Client: The target is a DsrE family protein from Listeria. The site mixes nonpolar side chains, acidic groups and exposed backbone, so how can a helical minibinder cover the greasy parts while satisfying the polar ones?

The target sequence is MNILLHINDAERFPMLRSNIKNLTKAEFDGTITVVANGGAVKKYYEEDERKFLEAFAERVEFIACCNSLAANHLYAEDLPPMIEIVPNGILEVVERQAEGYGYIKV

The starting binder, 86 residues long, is QKKSRAEIRAIRQADFIYFREAAIKLLSKEFKELGLSQEERNIRFAQASELFRRRMKGGDPPEQLDKALRELPELVARFREERAAQ

Predicted starting complex, target first:
Amino acid sequence: MNILLHINDAERFPMLRSNIKNLTKAEFDGTITVVANGGAVKKYYEEDERKFLEAFAERVEFIACCNSLAANHLYAEDLPPMIEIVPNGILEVVERQAEGYGYIKV
Amino acid sequence: QKKSRAEIRAIRQADFIYFREAAIKLLSKEFKELGLSQEERNIRFAQASELFRRRMKGGDPPEQLDKALRELPELVARFREERAAQ
Repeated sequence: MNILLHINDAERFPMLRSNIKNLTKAEFDGTITVVANGGAVKKYYEEDERKFLEAFAERVEFIACCNSLAANHLYAEDLPPMIEIVPNGILEVVERQAEGYGYIKV
Repeated sequence: QKKSRAEIRAIRQADFIYFREAAIKLLSKEFKELGLSQEERNIRFAQASELFRRRMKGGDPPEQLDKALRELPELVARFREERAAQ
């Protein structure tokens, strides 16, 4: 079973962190994938989030939308090394759903 | 032997970090030589990342990293050819 956590708003990052921690506590052994769109991509660059991202890098696939980076004037080369980038986060969400991912809007 | 889901995930993550470092190295050289804008740099990184992801989705043999790494310089060469034609 594969779970897709889709986050658009930076202010929802505390809930995203809680969702990931709770899935790990539940010993969920499937894929956990995060797709960040809109302003949520800014959180990948914030120092206070860095420890969380590093702690879960081997468990969680963190993805950033390239269009959202451009809209927020962020450089893809400055992403933390574990963060993947896709051209269009909405298309990535659709493709993952077609692959059978369980969709959760954060 | 069959690998666990956790082992598969760990291998994929290590492969991505390795691929990303190789891509940054090659693309940074190109960015310096071509003077690309922020948007164009991001597009080039997204194209490189897409190459890695396509290899990981394809159902190909376990050597997906090697295939992606071999294709990466070819992708960068195409970027340079496109610029030279302008």

Consultant: It uses two helices. Helix 1 lies against target A57, P81, I83 and E84, while helix 2 runs from target H73 through E77 to I85 and P87. Every structure here, like every gain, loss or tie, is a computed estimate rather than a measurement. Each candidate is compared with the reference, the best design so far.

Client: What does N42→A/S49→I do to the binder?

Consultant: The predicted effect is negative. In helix 2, N42 hydrogen-bonds to the backbone of target L74 and A76, while S49 only grazes target I85. Alanine cannot make those side-chain bonds, a plausible cost, but the candidate has no reliable modelled placement and the two replacements cannot be separated.

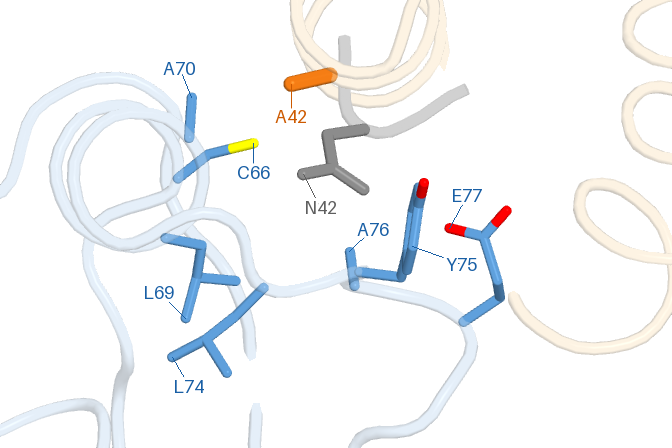
N42→A near target L74, Y75 and A76, with the old side chain gray, the new one orange and target residues blue. These views use one predicted model apiece and draw its polar contacts as dashes; the text goes by what most predictions agree on, which may be fewer bonds.

Client: And E39→R/S49→K?

Consultant: Here the predicted effect is strongly negative, again without a trustworthy pose. Binder E39, in helix 2, has no stable contact to lose. Lysine may suit the nonpolar target I85 poorly, though the charge reversal at 39 could also matter.

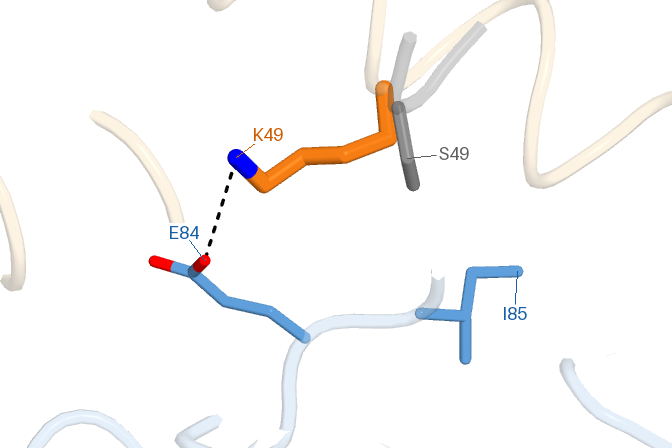
S49→K near target E84 and I85.

Client: How does Q38→N/A46→L fare?

Consultant: Its predicted effect is positive, and it becomes the reference. Binder position 38 stays against target H73 and Y75, its hydrogen bond moving from the backbone of H73 to that of A70. At 46, alanine touches target C66 and P87, whereas leucine also reaches I85 and V86. Fuller nonpolar packing is a likely explanation, though this pair alone cannot assign credit.

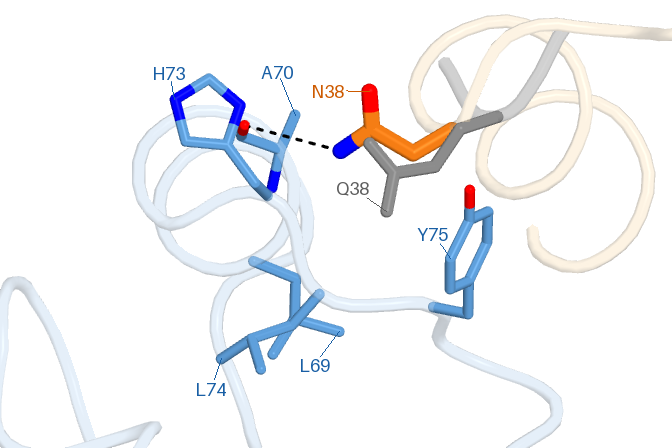
Q38→N near target A70, H73 and Y75.

Client: What about E50→R?

Consultant: The predicted effect is negative. Binder E50, in helix 2, brushes target I85 and P87, while arginine finds no lasting partner. Binder N38 and N42 also lose some packing, so the cost may be indirect.

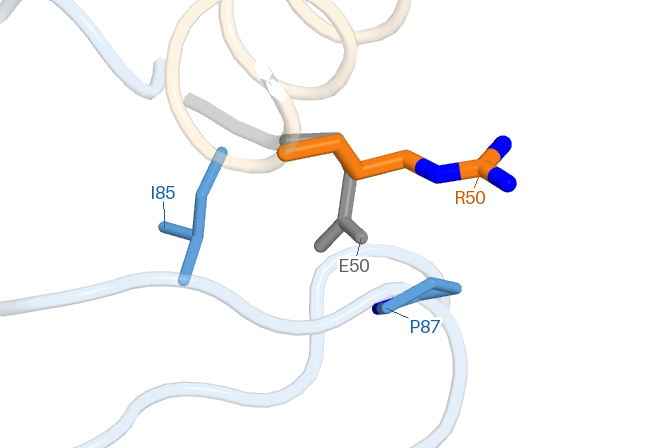
E50→R near target I85 and P87.

Client: Suppose helix 1 takes Q13→F/I24→K.

Consultant: The predicted effect is neutral, so the reference stands. Phenylalanine keeps glutamine's packing on target A57 and M82 and adds E58, but gives up the hydrogen bond to the A57 backbone. Position 24 touches target E77 either way. Extra packing may offset lost polar contacts.

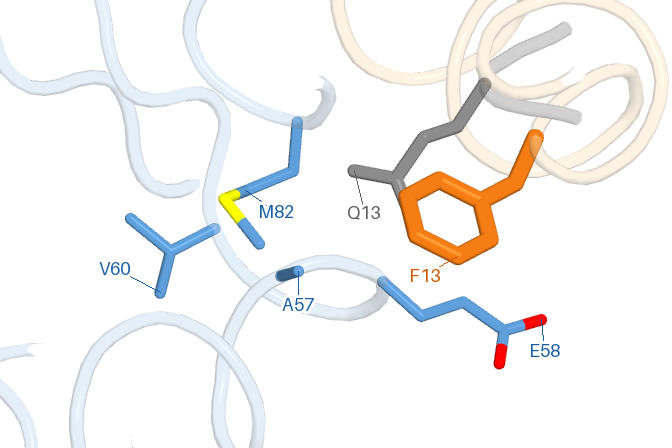
Q13→F near target A57, E58 and M82.

Client: Does R5→H matter?

Consultant: Little change is predicted. Near the start of helix 1, arginine hydrogen-bonds to target N2 and touches G30; histidine rests on D29 and G30 instead. That bond appears dispensable.

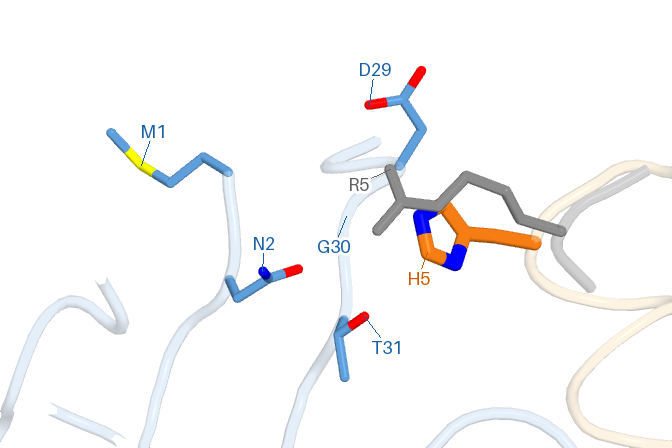
R5→H near target N2, D29 and G30.

Client: What happens with F16→M?

Consultant: It comes out neutral. Phenylalanine in helix 1 lies against target E84, and methionine keeps that contact while adding M82. A flexible nonpolar chain seems able to stand in for the ring.

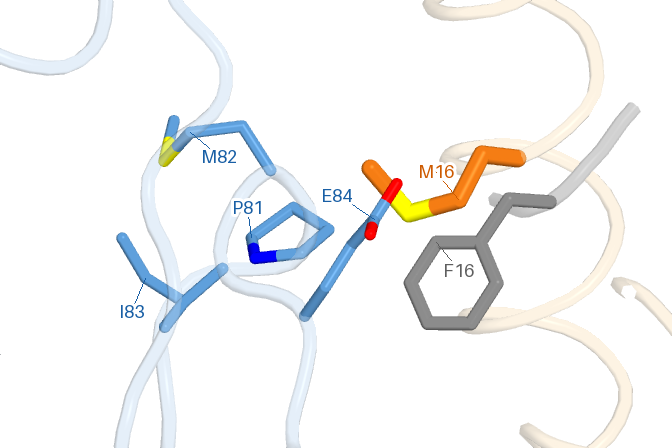
F16→M near target M82 and E84.

Client: And N42→R?

Consultant: That has a negative predicted effect. Arginine keeps the bond to the target's L74 backbone and reaches C66, L69 and A70, but loses the A76 bond and the packing on Y75 and A76. A compact amide probably fits this stretch of backbone better.

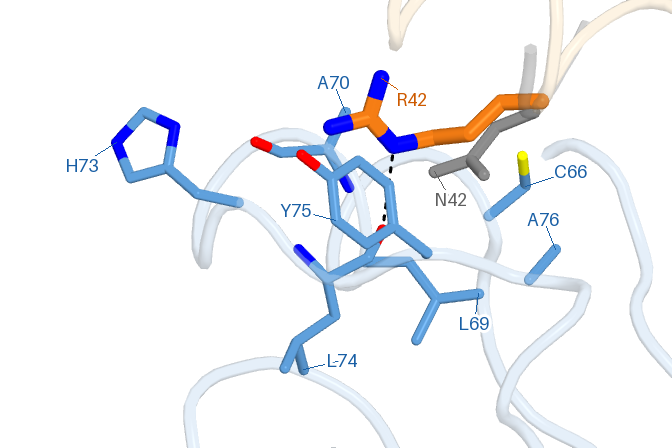
N42→R near target C66, L69, A70, L74 and A76.

Client: What comes of E50→Q/R53→Q?

Consultant: The predicted effect is about nil. Position 50 still skims target P87. Binder R53, further along helix 2, forms salt bridges with target E84 and E92 but sits near the like-charged R96. Glutamine instead bonds to the I85 backbone, which, with the repulsion removed, may compensate.

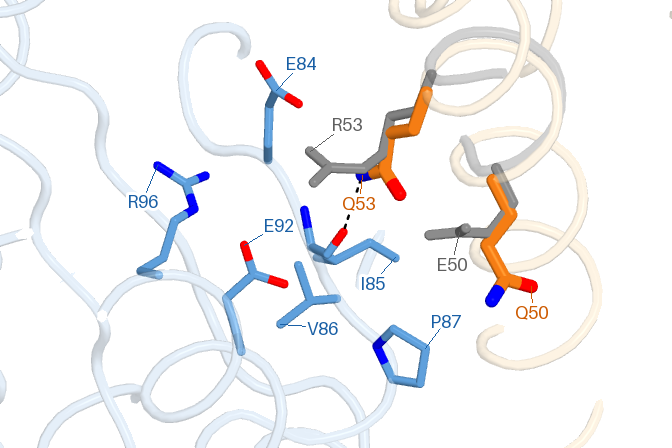
E50→Q/R53→Q near target E84, I85, P87, E92 and R96.

Client: How about F45→W?

Consultant: The prediction is negative. Phenylalanine in helix 2 spans target A76 and I85, while tryptophan touches A76 and E77 and leaves I85. The larger ring presumably fits that space less well.

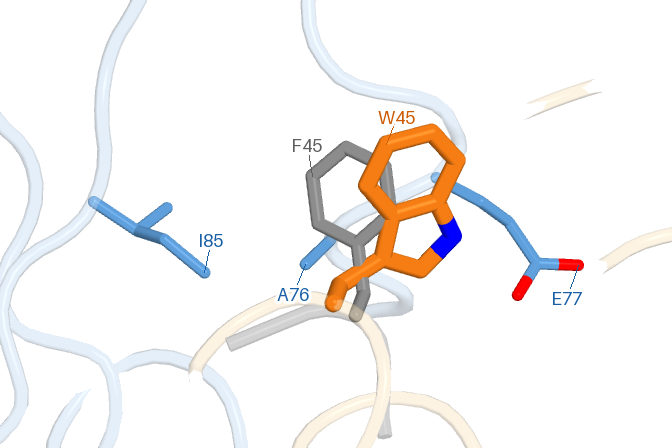
F45→W near target A76, E77 and I85.

Client: What does R12→K/I24→H give?

Consultant: A negative predicted effect. In helix 1, R12 forms a salt bridge with target E84, which lysine fails to keep. Histidine at 24 stays against target E77 and adds a bond to its backbone. The lost bridge might matter, but it also vanishes in the neutral Q13→F/I24→K candidate, so the cause is uncertain.

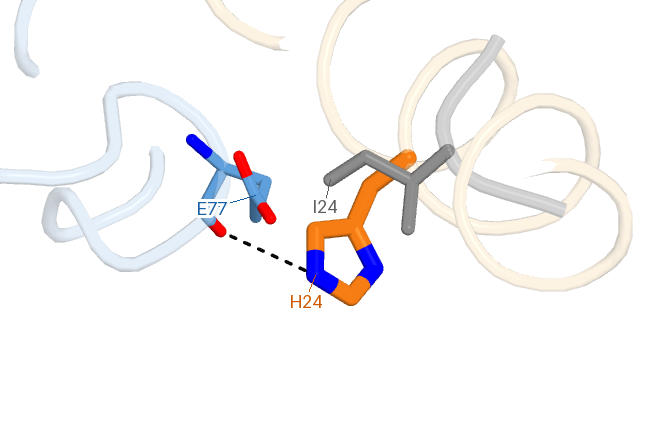
I24→H near target E77.

Client: And E39→Q?

Consultant: The predicted effect is neutral. Glutamate only just reaches target A70, and glutamine has no persistent contact, so the negative charge seems unnecessary.

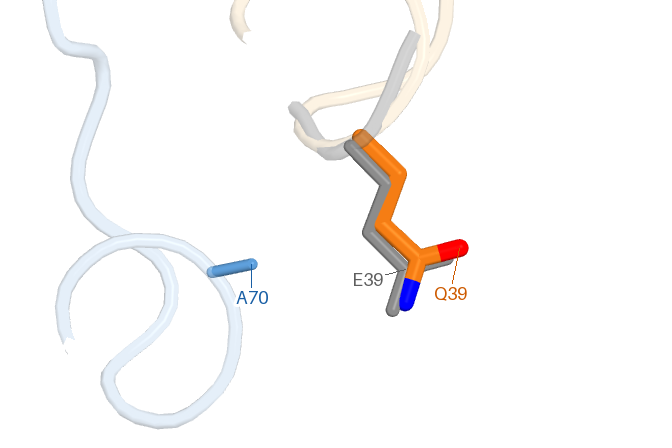
E39→Q near target A70.

Client: What about F45→Y/L46→K?

Consultant: The predicted effect is sharply negative. Tyrosine gains a hydrogen bond to target E77 but leaves I85. Lysine keeps target C66 and P87 while losing I85 and V86. Both bring polar groups to a nonpolar patch, and either could be responsible.

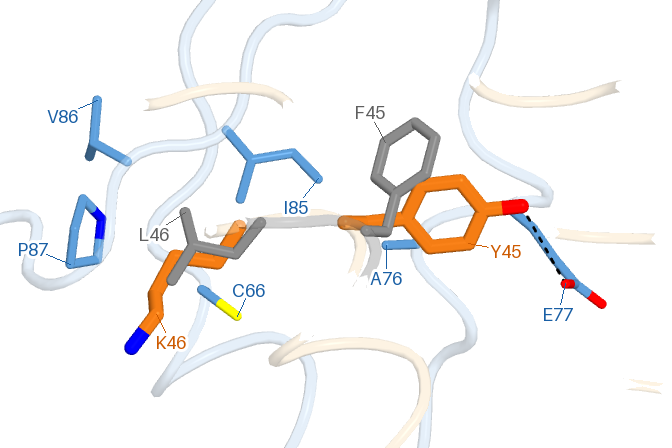
F45→Y/L46→K near target C66, A76, E77, I85, V86 and P87.

Client: How does F45→I compare?

Consultant: It has a large negative predicted effect. Isoleucine makes only glancing contact with target A76 and E77 and misses I85. Being nonpolar is apparently insufficient: every replacement at 45 loses I85, which points to phenylalanine's shape.

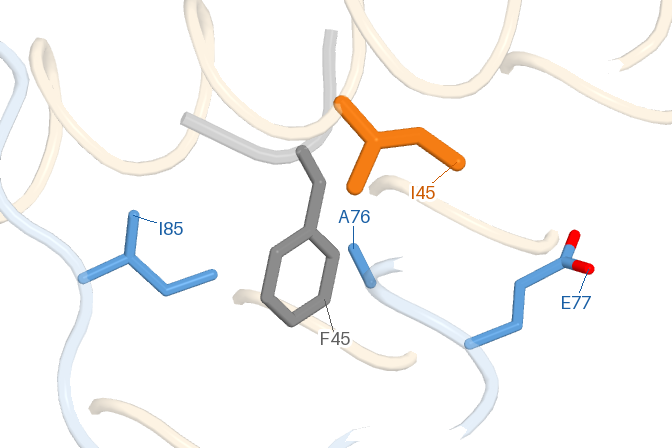
F45→I near target A76, E77 and I85.

Client: What follows from N38→H?

Consultant: Essentially no predicted change. Histidine keeps target H73 and Y75, adds packing on A70 and L74, and bonds to the backbone of L74 instead of A70. The broader contact brings no evident advantage.

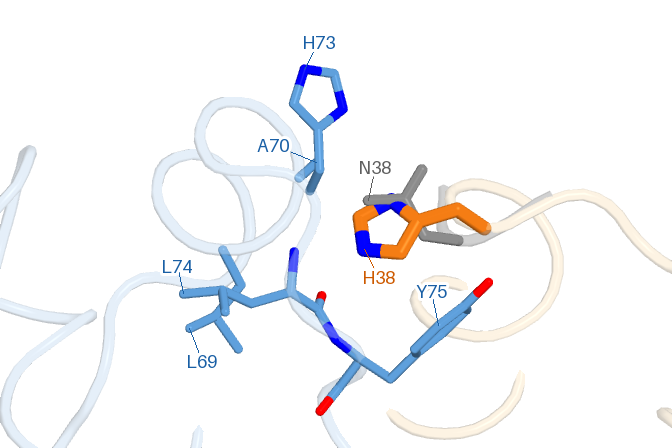
N38→H near target A70, H73, L74 and Y75.

Client: And Q13→K?

Consultant: The predicted effect is positive, making this the new reference. Lysine preserves the packing on target A57 and M82 and the A57 backbone bond, and adds a bond to the M82 backbone. Its long chain and terminal amine plausibly let it bridge both carbonyls. Binder R9 also gains a bond to the target's D29 backbone.

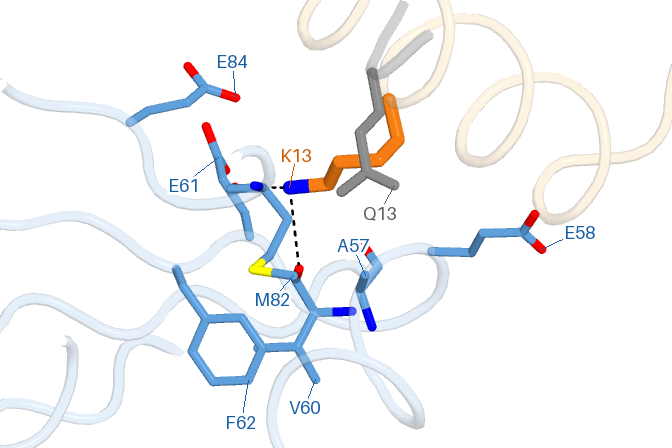
Q13→K near target A57, E58 and M82.

Client: What does A14→R do?

Consultant: Its predicted effect is neutral. Neither side chain at this helix 1 position holds a target contact, so the added charge seems to have nothing to work on.

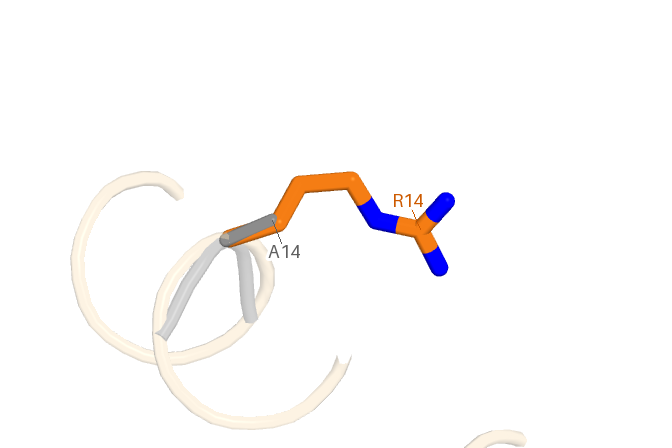
A14→R, with no target residue close enough to be drawn.

Client: What about R53→A?

Consultant: The predicted effect is heavily negative. Alanine loses the salt bridge to target E92 and offers nothing in return, while binder S49 and E50 come away from target I85 and P87. Since glutamine is tolerated alongside E50→Q, the need is probably for a polar side chain that reaches the target, charged or otherwise.

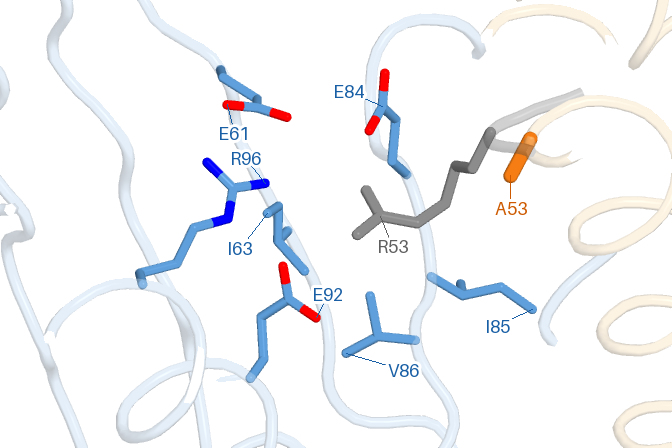
R53→A near target E84, I85, E92 and R96.

Client: And N38→Q?

Consultant: This gives a positive predicted effect and becomes the reference. In the preceding reference, asparagine bonds to the target's L74 backbone and touches Y75. The longer glutamine bonds to the H73 backbone and lies against both H73 and Y75. This restores the starting residue, suggesting that leucine drives the gain from Q38→N/A46→L.

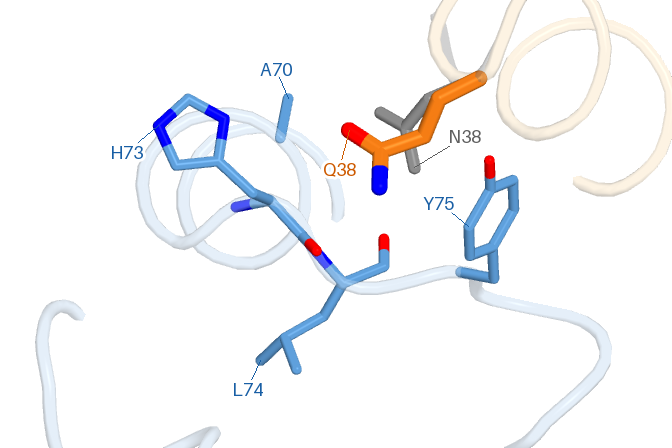
N38→Q near target H73, L74 and Y75.

Client: Which design is best overall?

Consultant: That last candidate, which carries Q13→K/A46→L relative to the start. Its predicted effect is strongly positive, and its interface is modelled with confidence.

Its sequence is QKKSRAEIRAIRKADFIYFREAAIKLLSKEFKELGLSQEERNIRFLQASELFRRRMKGGDPPEQLDKALRELPELVARFREERAAQ

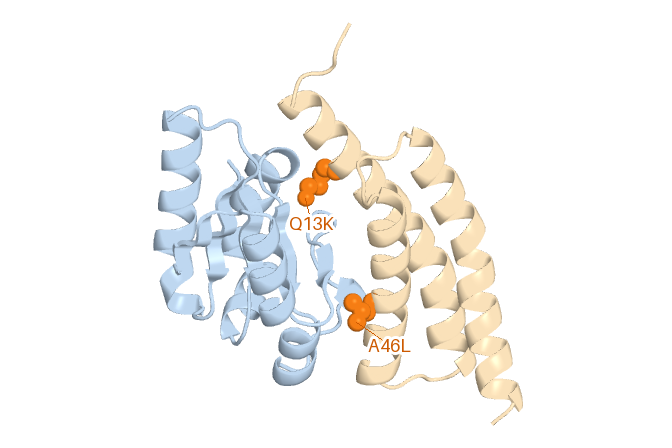
The final complex, with the target pale blue, the binder pale orange and side chains that differ from the start as orange spheres.

Client: So what does this target want from a binder?

Consultant: The predictions favor a nonpolar center on helix 2: phenylalanine at binder 45 across target A76 and I85, and leucine at 46 over C66, I85, V86 and P87. Around it, they favor side chains that bond to target backbone: lysine at 13 for A57 and M82, glutamine at 38 for H73, and asparagine at 42 for L74 and A76. Position 53 appears to need a polar side chain with reach, such as arginine toward target E92. Binder R20 and R41 also engage target E77, though no replacement tests them.

Positions 5, 14, 16 and 39 tolerate their single replacements. The predictions argue against replacing F45, cutting 53 down to alanine, or putting arginine at 42 or 50. More tentatively, because the evidence comes from pairs, they discourage lysine at 12 or 46 and bulkier residues at 49.